The starting design is a 63-residue, three-helix minibinder set against a nuclear transport factor 2 family protein from Ferrimonas.

Target: MLFSIIAGQAKADIVPEQVEAPSKQIPDAIQLANEYLAALTARDYGKLSRFYSRETKFVDRTAKKTLTGGSDILTFLRRIHVYTLDYSFEVDHAFHSGSLVVYIGTYKYKSRGDLFGKPGQNIELQIPGVTTIEVDLNDREIKTHTDLLDYDTMRDQLAAQ

Starting design: DESFESLKSMSEDELEFFIETYKFLSNILKSDGGGINKKKKKKIRRLAKILLREILYYFIFNN

The two are predicted to dock like this:
């Protein structure tokens, strides 16, 4: 479950009313997207395969590319993580509208540099991004995963390493 | 890039979602009471710019 930043925690002598929703008030869409994102960043391809269907779309909107279908998506994810040493997504904000969930944060990579033009050395990247997840609550699957990544910042980081 | 297809047009629902996300980021940047450090504010500004560009592309290329 993603950690929420709760305003007013410095006022711990005041019991929060219902500002923090009870667990039954956590939207199902966010719960499902959180589970998916945890499997994604854990690089748990077995669990990931259960979230994908032949209709699932994985979109890099900055690069204007789309993959369709769990088989192609998993092949891609295995390929880009072949040299990954550490992978996480630090979430600053999350919210939803119906079955659409948005995450605003930073993807953090540690990897061998082979895929980034830096063979023979390790690299570290902190890539700001917006990720949106459209879920299918009935089938408990992902309809669309869309990334909007700050590749300019990534390129600047690579140049400085 | 062998497994990727060209990106299709954004739907109206996606557009509304991107606009709402942009408004959310803009409100964070306008807040004077948020103790957001300089690095975090720069990150949010860059993300808002990227998101706005996608919204503008929709209106330019779908009109």
């Amino acid at each position: 479950m993603l950690f929420s930043i709760i305003a007013g925690q410095a006022k711990a002598d005041i019991v929060p009313e219902q500002v923090e929703a009870p667990s039954k008030q956590i939207p199902d869409a966010i719960q499902l997207a959180n589970e998916y994102l945890a499997a994604l960043t854990a690089r748990d391809y077995g669990k990931l395969s259960r979230f994908y269907s032949r209709e699932t779309k994985f979109v890099d909107r900055t690069a204007k590319k789309t993959l369709t279908g769990g088989s192609d998506i998993l092949t891609f994810l295995r390929r880009i993580h072949v040299y990954t040493l550490d992978y996480s997504f630090e979430v600053d904000h999350a919210f939803h509208s119906g079955s659409l969930v948005v995450y605003i944060g930073t993807y953090k990579y540690k990897s061998r540099g082979d895929l980034f033009g830096k063979p023979g050395q390790n690299i570290e990247l902190q890539i700001p991004g917006v990720t949106t997840i459209e879920v299918d609550l009935n089938d408990r699957e992902i309809k669309t995963h869309t990334d909007l990544l700050d590749y300019d910042t990534m390129r600047d980081q690579l140049a400085a390493q | 890039d062998e497994s990727f297809e060209s990106l299709k047009s954004m739907s109206e629902d996606e557009l509304e979602f991107f606009i709402e996300t942009y408004k959310f980021l803009s409100n964070i940047l306008k807040s004077d009471g948020g103790g957001i450090n300089k690095k975090k504010k720069k990150k949010i500004r860059r993300l808002a710019k990227i998101l706005l560009r996608e919204i503008l592309y929709y209106f330019i290329f779908n009109n």

Binder helices 2 and 3 lie across the target's sheet, covering nonpolar side chains such as F95, V102, I104 and L148. Helix 1 runs beside target residues R61 to L67. Every structure and binding outcome here is computed, not measured. Each round edits the baseline, the best binder so far.

## Round 1: D1, F4, E54

The edits are D1->N, F4->Y and E54->Y. D1 has no lasting contact, F4 rests on target L67 and F76, and E54 pairs with target K64. Predicted binding is weaker. The variant cannot be placed reliably, so no single cause stands out.

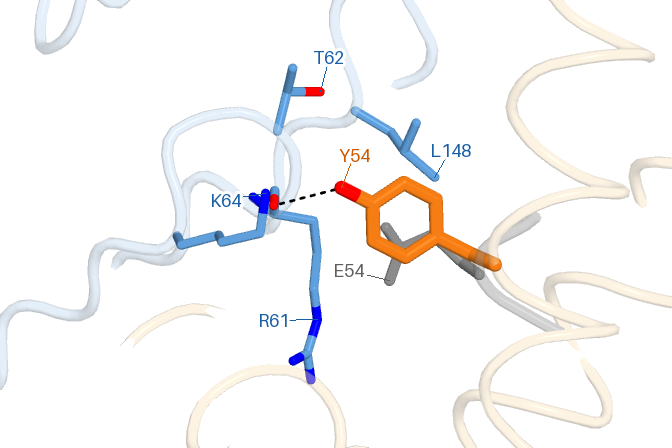
E54->Y near target R61, K64 and L148, with the old side chain gray, the new one orange and target residues blue. Only one of the repeated predictions is pictured each time, with dashes for its possible hydrogen bonds; a bond that most other predictions lack is treated as absent in the text.

## Round 2: D1, F18, L47

D1->Q accompanies F18->Q, which replaces a ring touching target R61 and L148, and L47->Y, over target P128 to V130. Predicted binding is much weaker, and the pose is uncertain. Losing the ring or crowding the sheet could each be responsible.

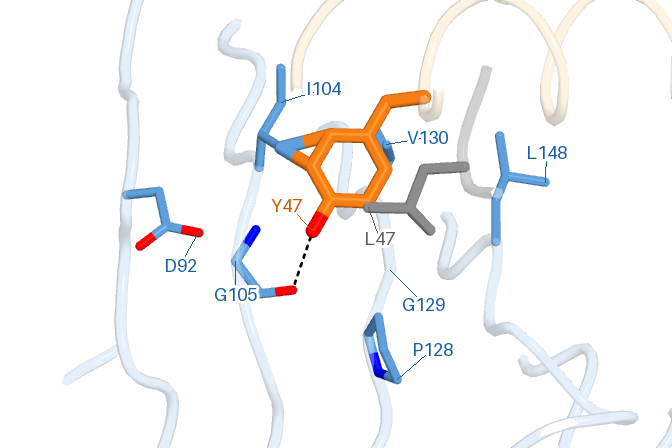
L47->Y near target P128, G129 and V130.

## Round 3: E5, F17, T21

This round makes E5->Q, F17->V and T21->F. E5 hydrogen-bonds to target T66 through the backbone, F17 covers target L100 and V102, and T21 meets target F95. The result is much weaker predicted binding, with no dependable pose. A ring may not fit where the small T21 sat.

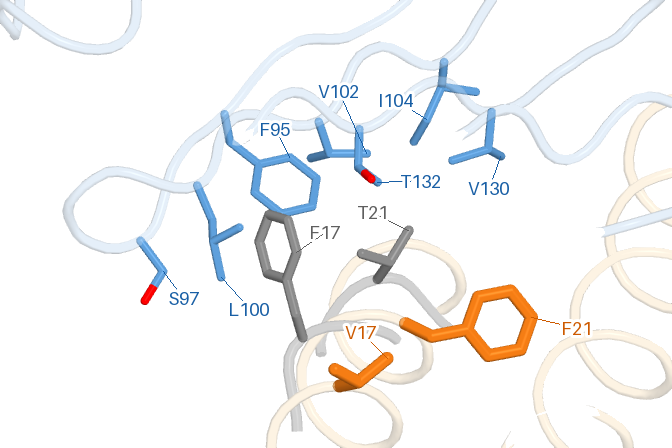
F17->V and T21->F, laid onto the baseline pose, near target F95 and V102.

## Round 4: F4, S6, I28

F4->Y returns with S6->Y and I28->N. F4 lies against target F76, S6 grazes target K64, and I28 touches target H93. Predicted binding is weaker and the placement unclear. Both variants carrying Y4 lose ground, though neither isolates it.

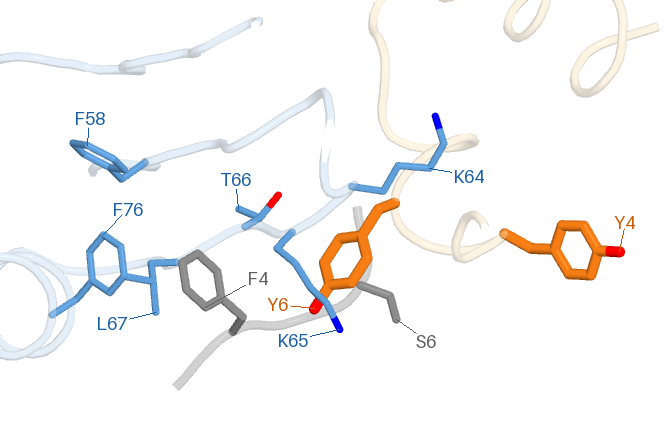
F4->Y and S6->Y, laid onto the baseline pose, near target K64, L67 and F76.

## Round 5: M10, F17, F18

The edits are M10->I, F17->M and F18->Y. M10 and F18 both touch target R61, while F17 sits on target L100, V102 and T132. Predicted binding is much stronger, and this becomes the baseline.

I10 and Y18 keep their predecessors' contacts. M17 leaves target T132 and reaches F95, H96 and S97, while binder D1 gains a salt bridge to target R79. Flexible methionine may settle onto the sheet more easily than a ring, but all three edits share the credit.

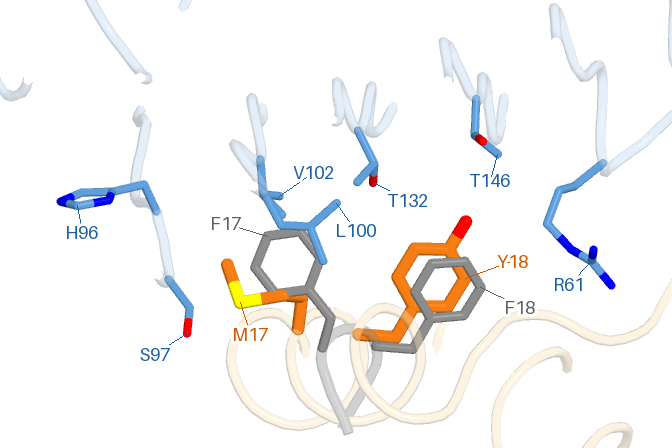
F17->M and F18->Y near target R61, S97, L100 and V102.

## Round 6: M17, R46, I50

M17->I alters the contact with target F95 to V102. R46->Y removes a salt bridge to target D156, and I50->V shortens a side chain on target L148 and D150. Predicted binding is much weaker, without a trustworthy pose. Losing a positive charge beside the target's aspartates is one plausible cost.

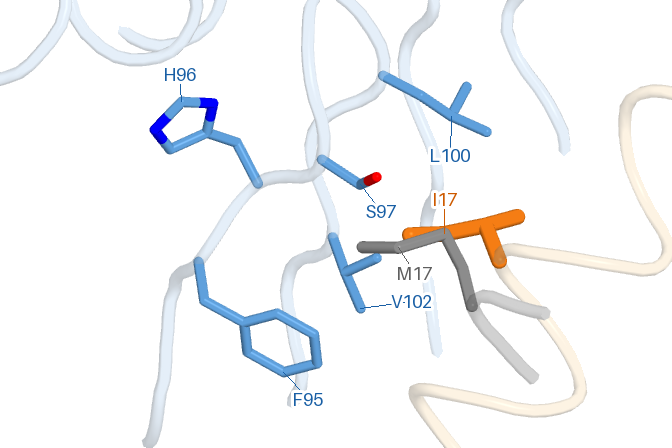
M17->I near target F95, L100 and V102.

## Round 7: E14, Y18, I28

Here the edits are E14->D, Y18->I and I28->T. E14 touches target L100, Y18 spans target R61 and L148, and I28 now has no steady partner. Predicted binding comes out much weaker. D14 lies near the like-charged target E134, and I18 loses R61 and only brushes L148. Repulsion and poorer packing probably both contribute.

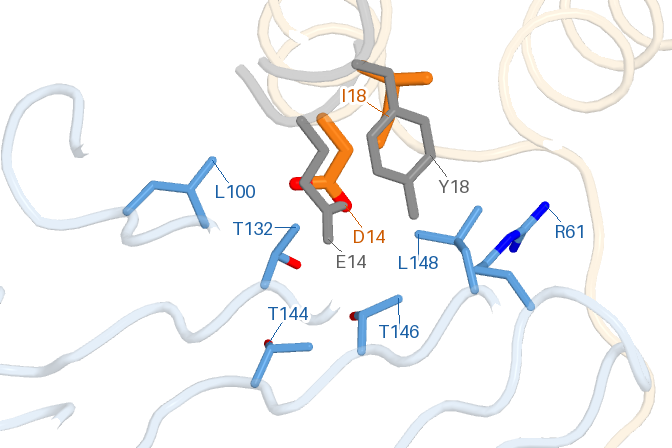
Y18->I and E14->D near target R61, L100 and L148.

## Round 8: L7, F24, E54

L7->I sits against target R61 and K64, F24->H against target H93 and I104, and E54->R replaces a salt-bridge partner of target R61. Much weaker predicted binding follows, with the pose unresolved. An arginine facing R61 and K64 would likely be repelled.

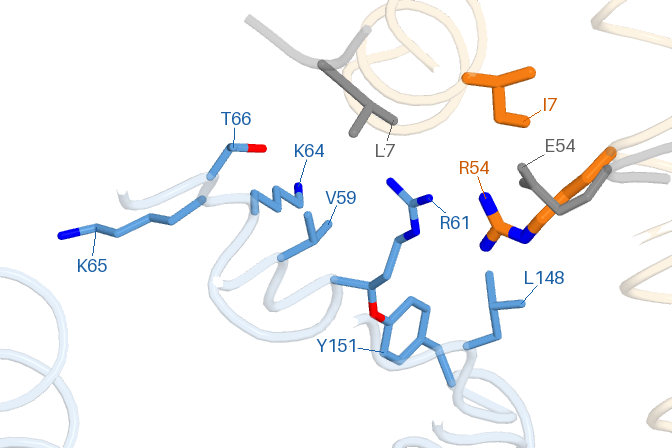
E54->R and L7->I near target R61, K64 and L148.

## Round 9: E2, E14, Y18

The edits are E2->V, E14->R and Y18->F. E2 pairs with target R79, E14 touches target L100, and Y18 meets target R61 and L148. Predicted binding is much weaker. V2 keeps its packing but loses its polar bonds, and F18 loses R61. These losses may outweigh the salt bridge that R14 gains with target E134.

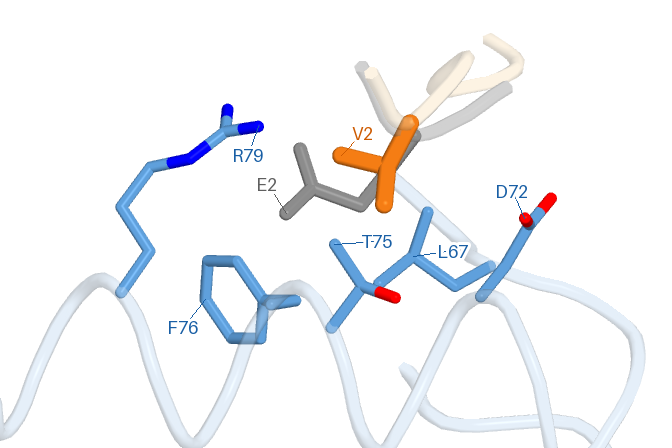
E2->V near target L67, F76 and R79.

## Round 10: L47, I50, L51

L47->K, I50->F and L51->Y rework helix 3, where the old side chains cover target P128 to V130, L148 and D150. Predicted binding is much weaker, and no reliable placement emerges. A charge and two rings probably fit this largely nonpolar patch poorly.

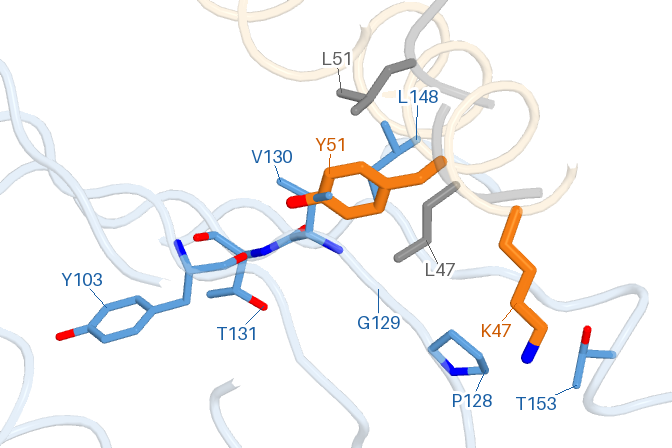
L51->Y and L47->K, laid onto the baseline pose, near target P128, V130 and L148.

## Round 11: K43, I50

K43->D reverses a charge next to target P128, and I50->L reshapes the side chain on target L148 and D150. Predicted binding is stronger, so both edits carry forward.

Each new residue keeps the same partners, and binder K40 regains a salt bridge to target D92. Leucine may suit the helix better than isoleucine, but the contacts do not show which edit helps.

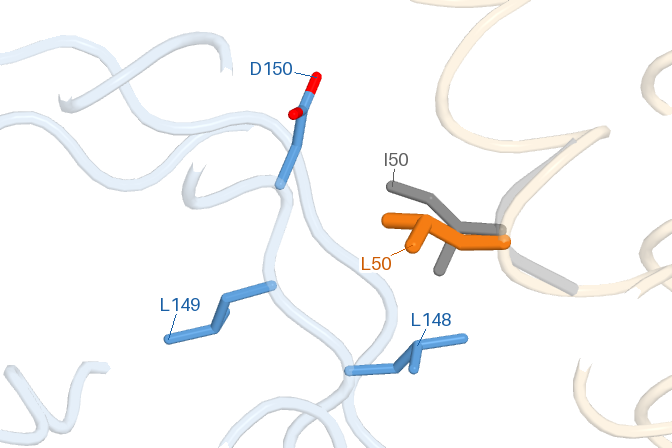
I50->L near target L148 and D150.

## Round 12: D13, L47

D13->E lengthens a residue that grazes target L100, and L47->F puts a ring over target G129 and V130. The pair gives much weaker predicted binding and an uncertain pose. As in round 2, a ring at 47 may be too bulky.

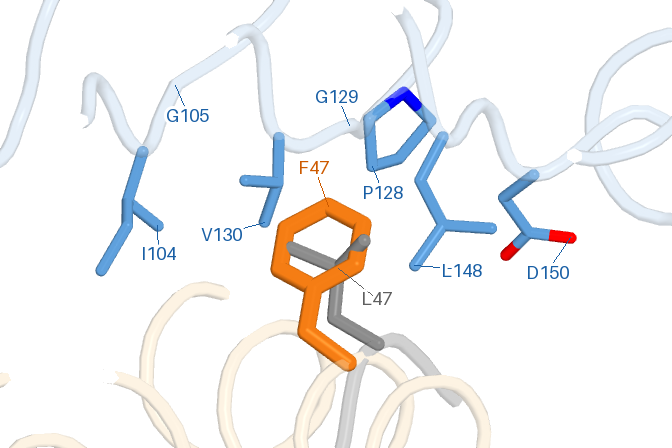
L47->F near target P128, G129 and V130.

## Round 13: L7, E14, M17

The edits are L7->A, E14->F and M17->Y. L7 touches target K64, E14 now pairs with target R61, and M17 covers target F95 to V102. Predicted binding is much weaker. F14 reaches target L100 and T132, and Y17 hydrogen-bonds to target S97. These gains may not repay the lost R61 salt bridge and F95 contacts.

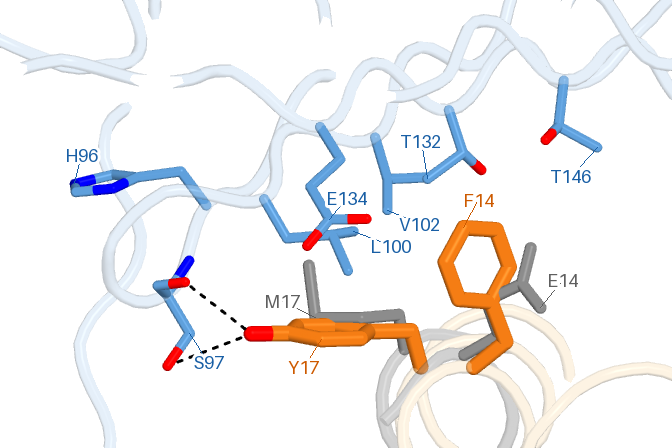
M17->Y and E14->F near target S97, L100 and T132.

## Round 14: L7, D43, L47

L7->F, D43->T and L47->I change residues touching target K64, P128 and V130 respectively. Predicted binding is about the same, and the baseline stays. F7 spreads onto target V59 and R61, T43 keeps P128, and I47 shifts from V130 toward P128. These substitutions seem tolerated, although gains and losses could cancel.

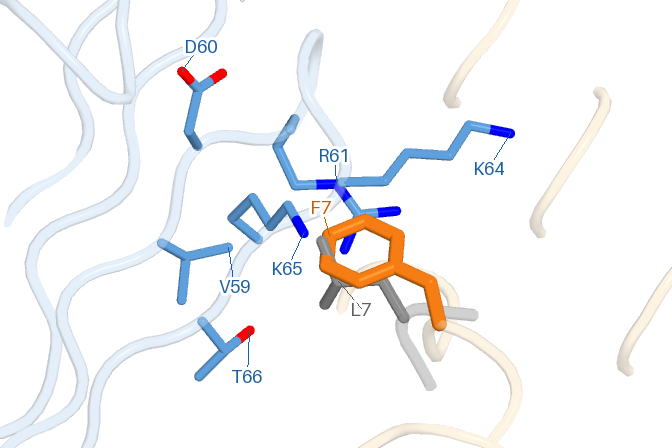
L7->F near target V59, R61 and K64.

## Round 15: S3, M17, E54

This round makes S3->D, M17->A and E54->Y. S3 has no stable contact, M17 covers target F95 to V102, and E54 lies against target R61 and L148. Predicted binding is stronger, giving a new baseline.

D3 meets target K64, and A17 keeps only V102. Y54 retains the packing and hydrogen-bonds to the R61 backbone, while binder S6 and S9 also bond to R61. A better hold on this loop may explain the gain. E54->Y also appeared in round 1, so its value may depend on the accompanying residues.

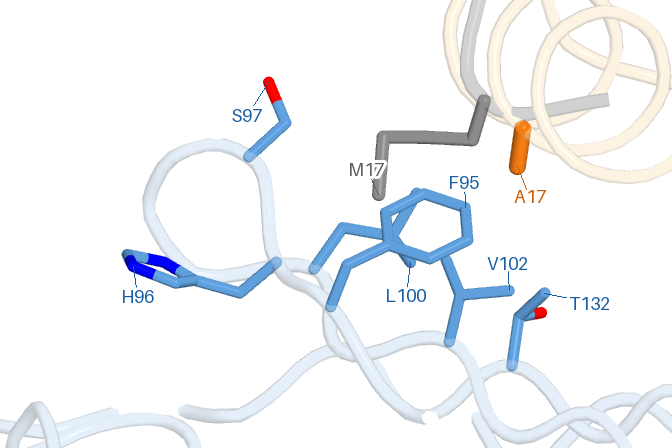
M17->A near target F95, L100 and V102.

## Round 16: E14, L51

E14->P replaces a salt-bridge partner of target R61, and L51->I alters the contact with target V130. Predicted binding is much weaker, with no convincing pose. Proline cannot donate a backbone hydrogen bond and may disturb helix 2.

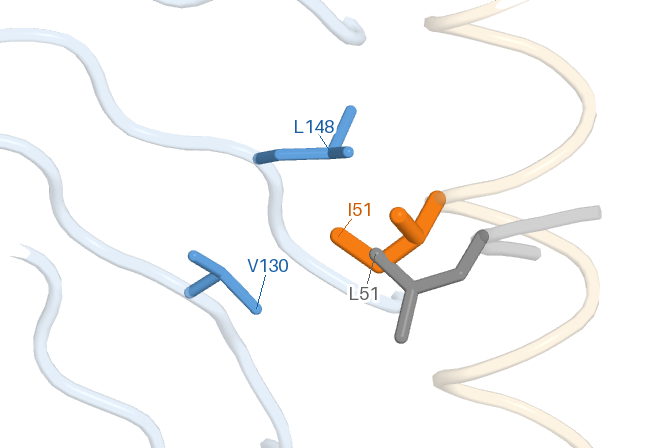
L51->I near target V130 and L148.

## Round 17: I10, K39, Y54

The edits are I10->G, K39->E and Y54->E. I10 and Y54 both touch target R61, and K39 skims target Q126 and Q157. This time predicted binding is weaker. G10 and E39 have no lasting contacts. E54 pairs with target K64, but the R61 backbone bond is gone, as are bonds from binder S6 and S9. The hold on that loop seems to loosen.

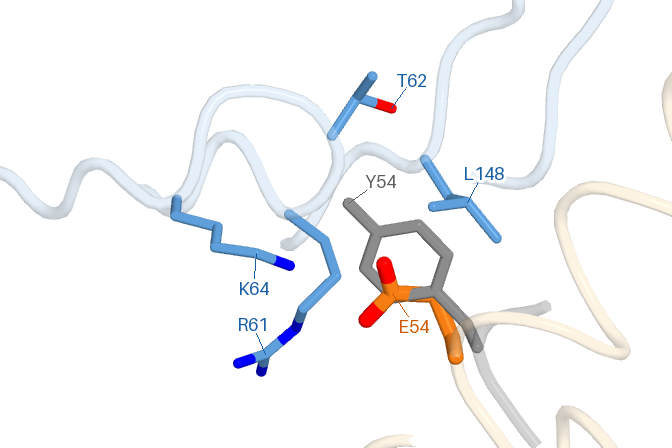
Y54->E near target R61, K64 and L148.

## Round 18: R46, L50

R46->H changes a residue bonded to target T153 and D156, and L50->Y one resting on target L148 and D150. Predicted binding is much weaker. H46 hydrogen-bonds to target D150 and Y50 to target T62, but the D156 salt bridge disappears and binder L47 leaves target V130. The ring may displace helix 3.

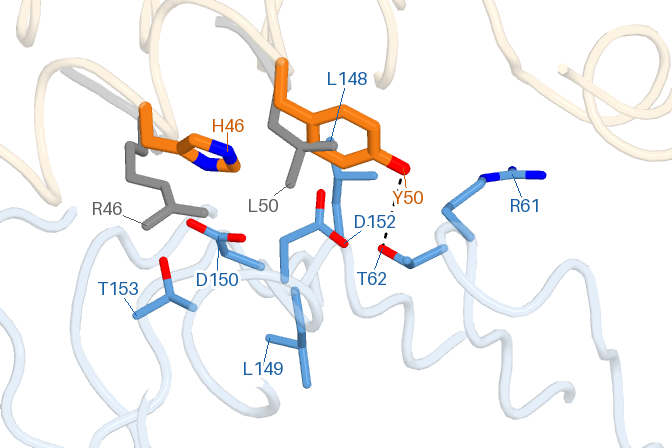
R46->H and L50->Y near target T62, D150 and T153.

## Round 19: S9, E20

S9->A removes a hydroxyl from a residue hydrogen-bonded to target R61, and E20->F adds a ring beside target F95. Predicted binding is much weaker. A9 hardly reaches R61, and F20 gains no new partner. The lost hydrogen bonds are a likely cause, though binder A17 also leaves target V102.

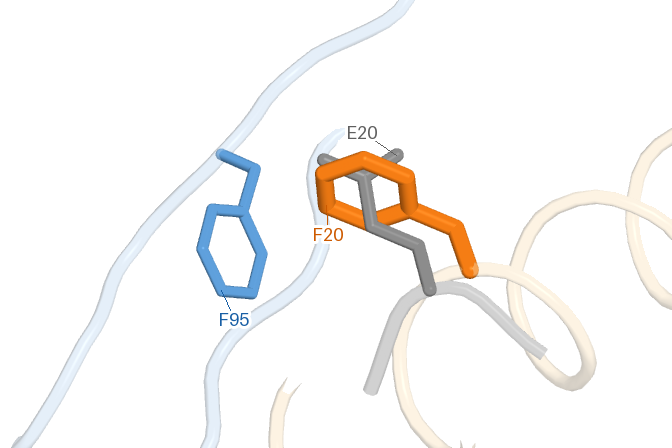
E20->F near target F95.

## What the predictions favor

The best design comes from round 15 and carries S3->D, M10->I, F17->A, F18->Y, K43->D, I50->L and E54->Y. Its modelled interface is confident, and its predicted binding is much stronger than the starting design's.

Final design: DEDFESLKSISEDELEAYIETYKFLSNILKSDGGGINKKKKKDIRRLAKLLLRYILYYFIFNN

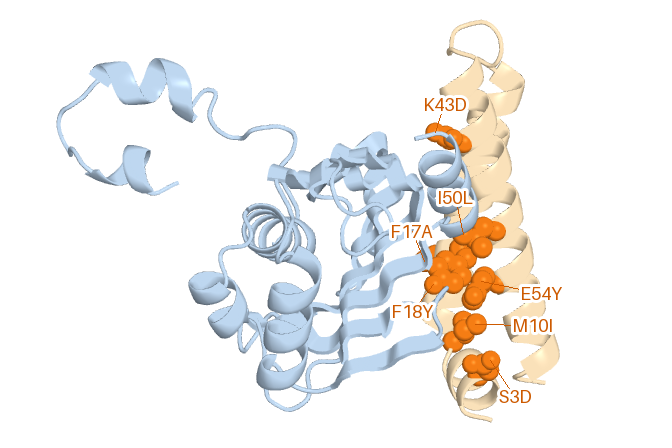
The final complex, with the target pale blue, the binder pale orange and changed side chains as orange spheres.

Since edits always came in groups, preferences at single positions are inferences. The predictions favor surrounding target R61 with hydrogen bonds from binder S6, S9 and Y54, a salt bridge from E14 and packing from I10. On the sheet, they favor binder Y18 against target L148, F24 against target H93 and I104, and medium aliphatic side chains at 47, 50 and 51 over target G129, V130 and L148. Leucine fills all three, with isoleucine apparently tolerated at 47.

Binder position 17 fares best with methionine or alanine beside target V102, while 43 accepts varied polar residues. Binder R46 and K40 supply positive charge opposite target D156 and D92.

The predictions argue against rings at binder positions 47, 50 and 51, a positive charge at 54, a non-aromatic residue at 18, and replacing S9, E14 or R46. New hydrogen bonds or salt bridges do not reliably make up for established contacts that are lost.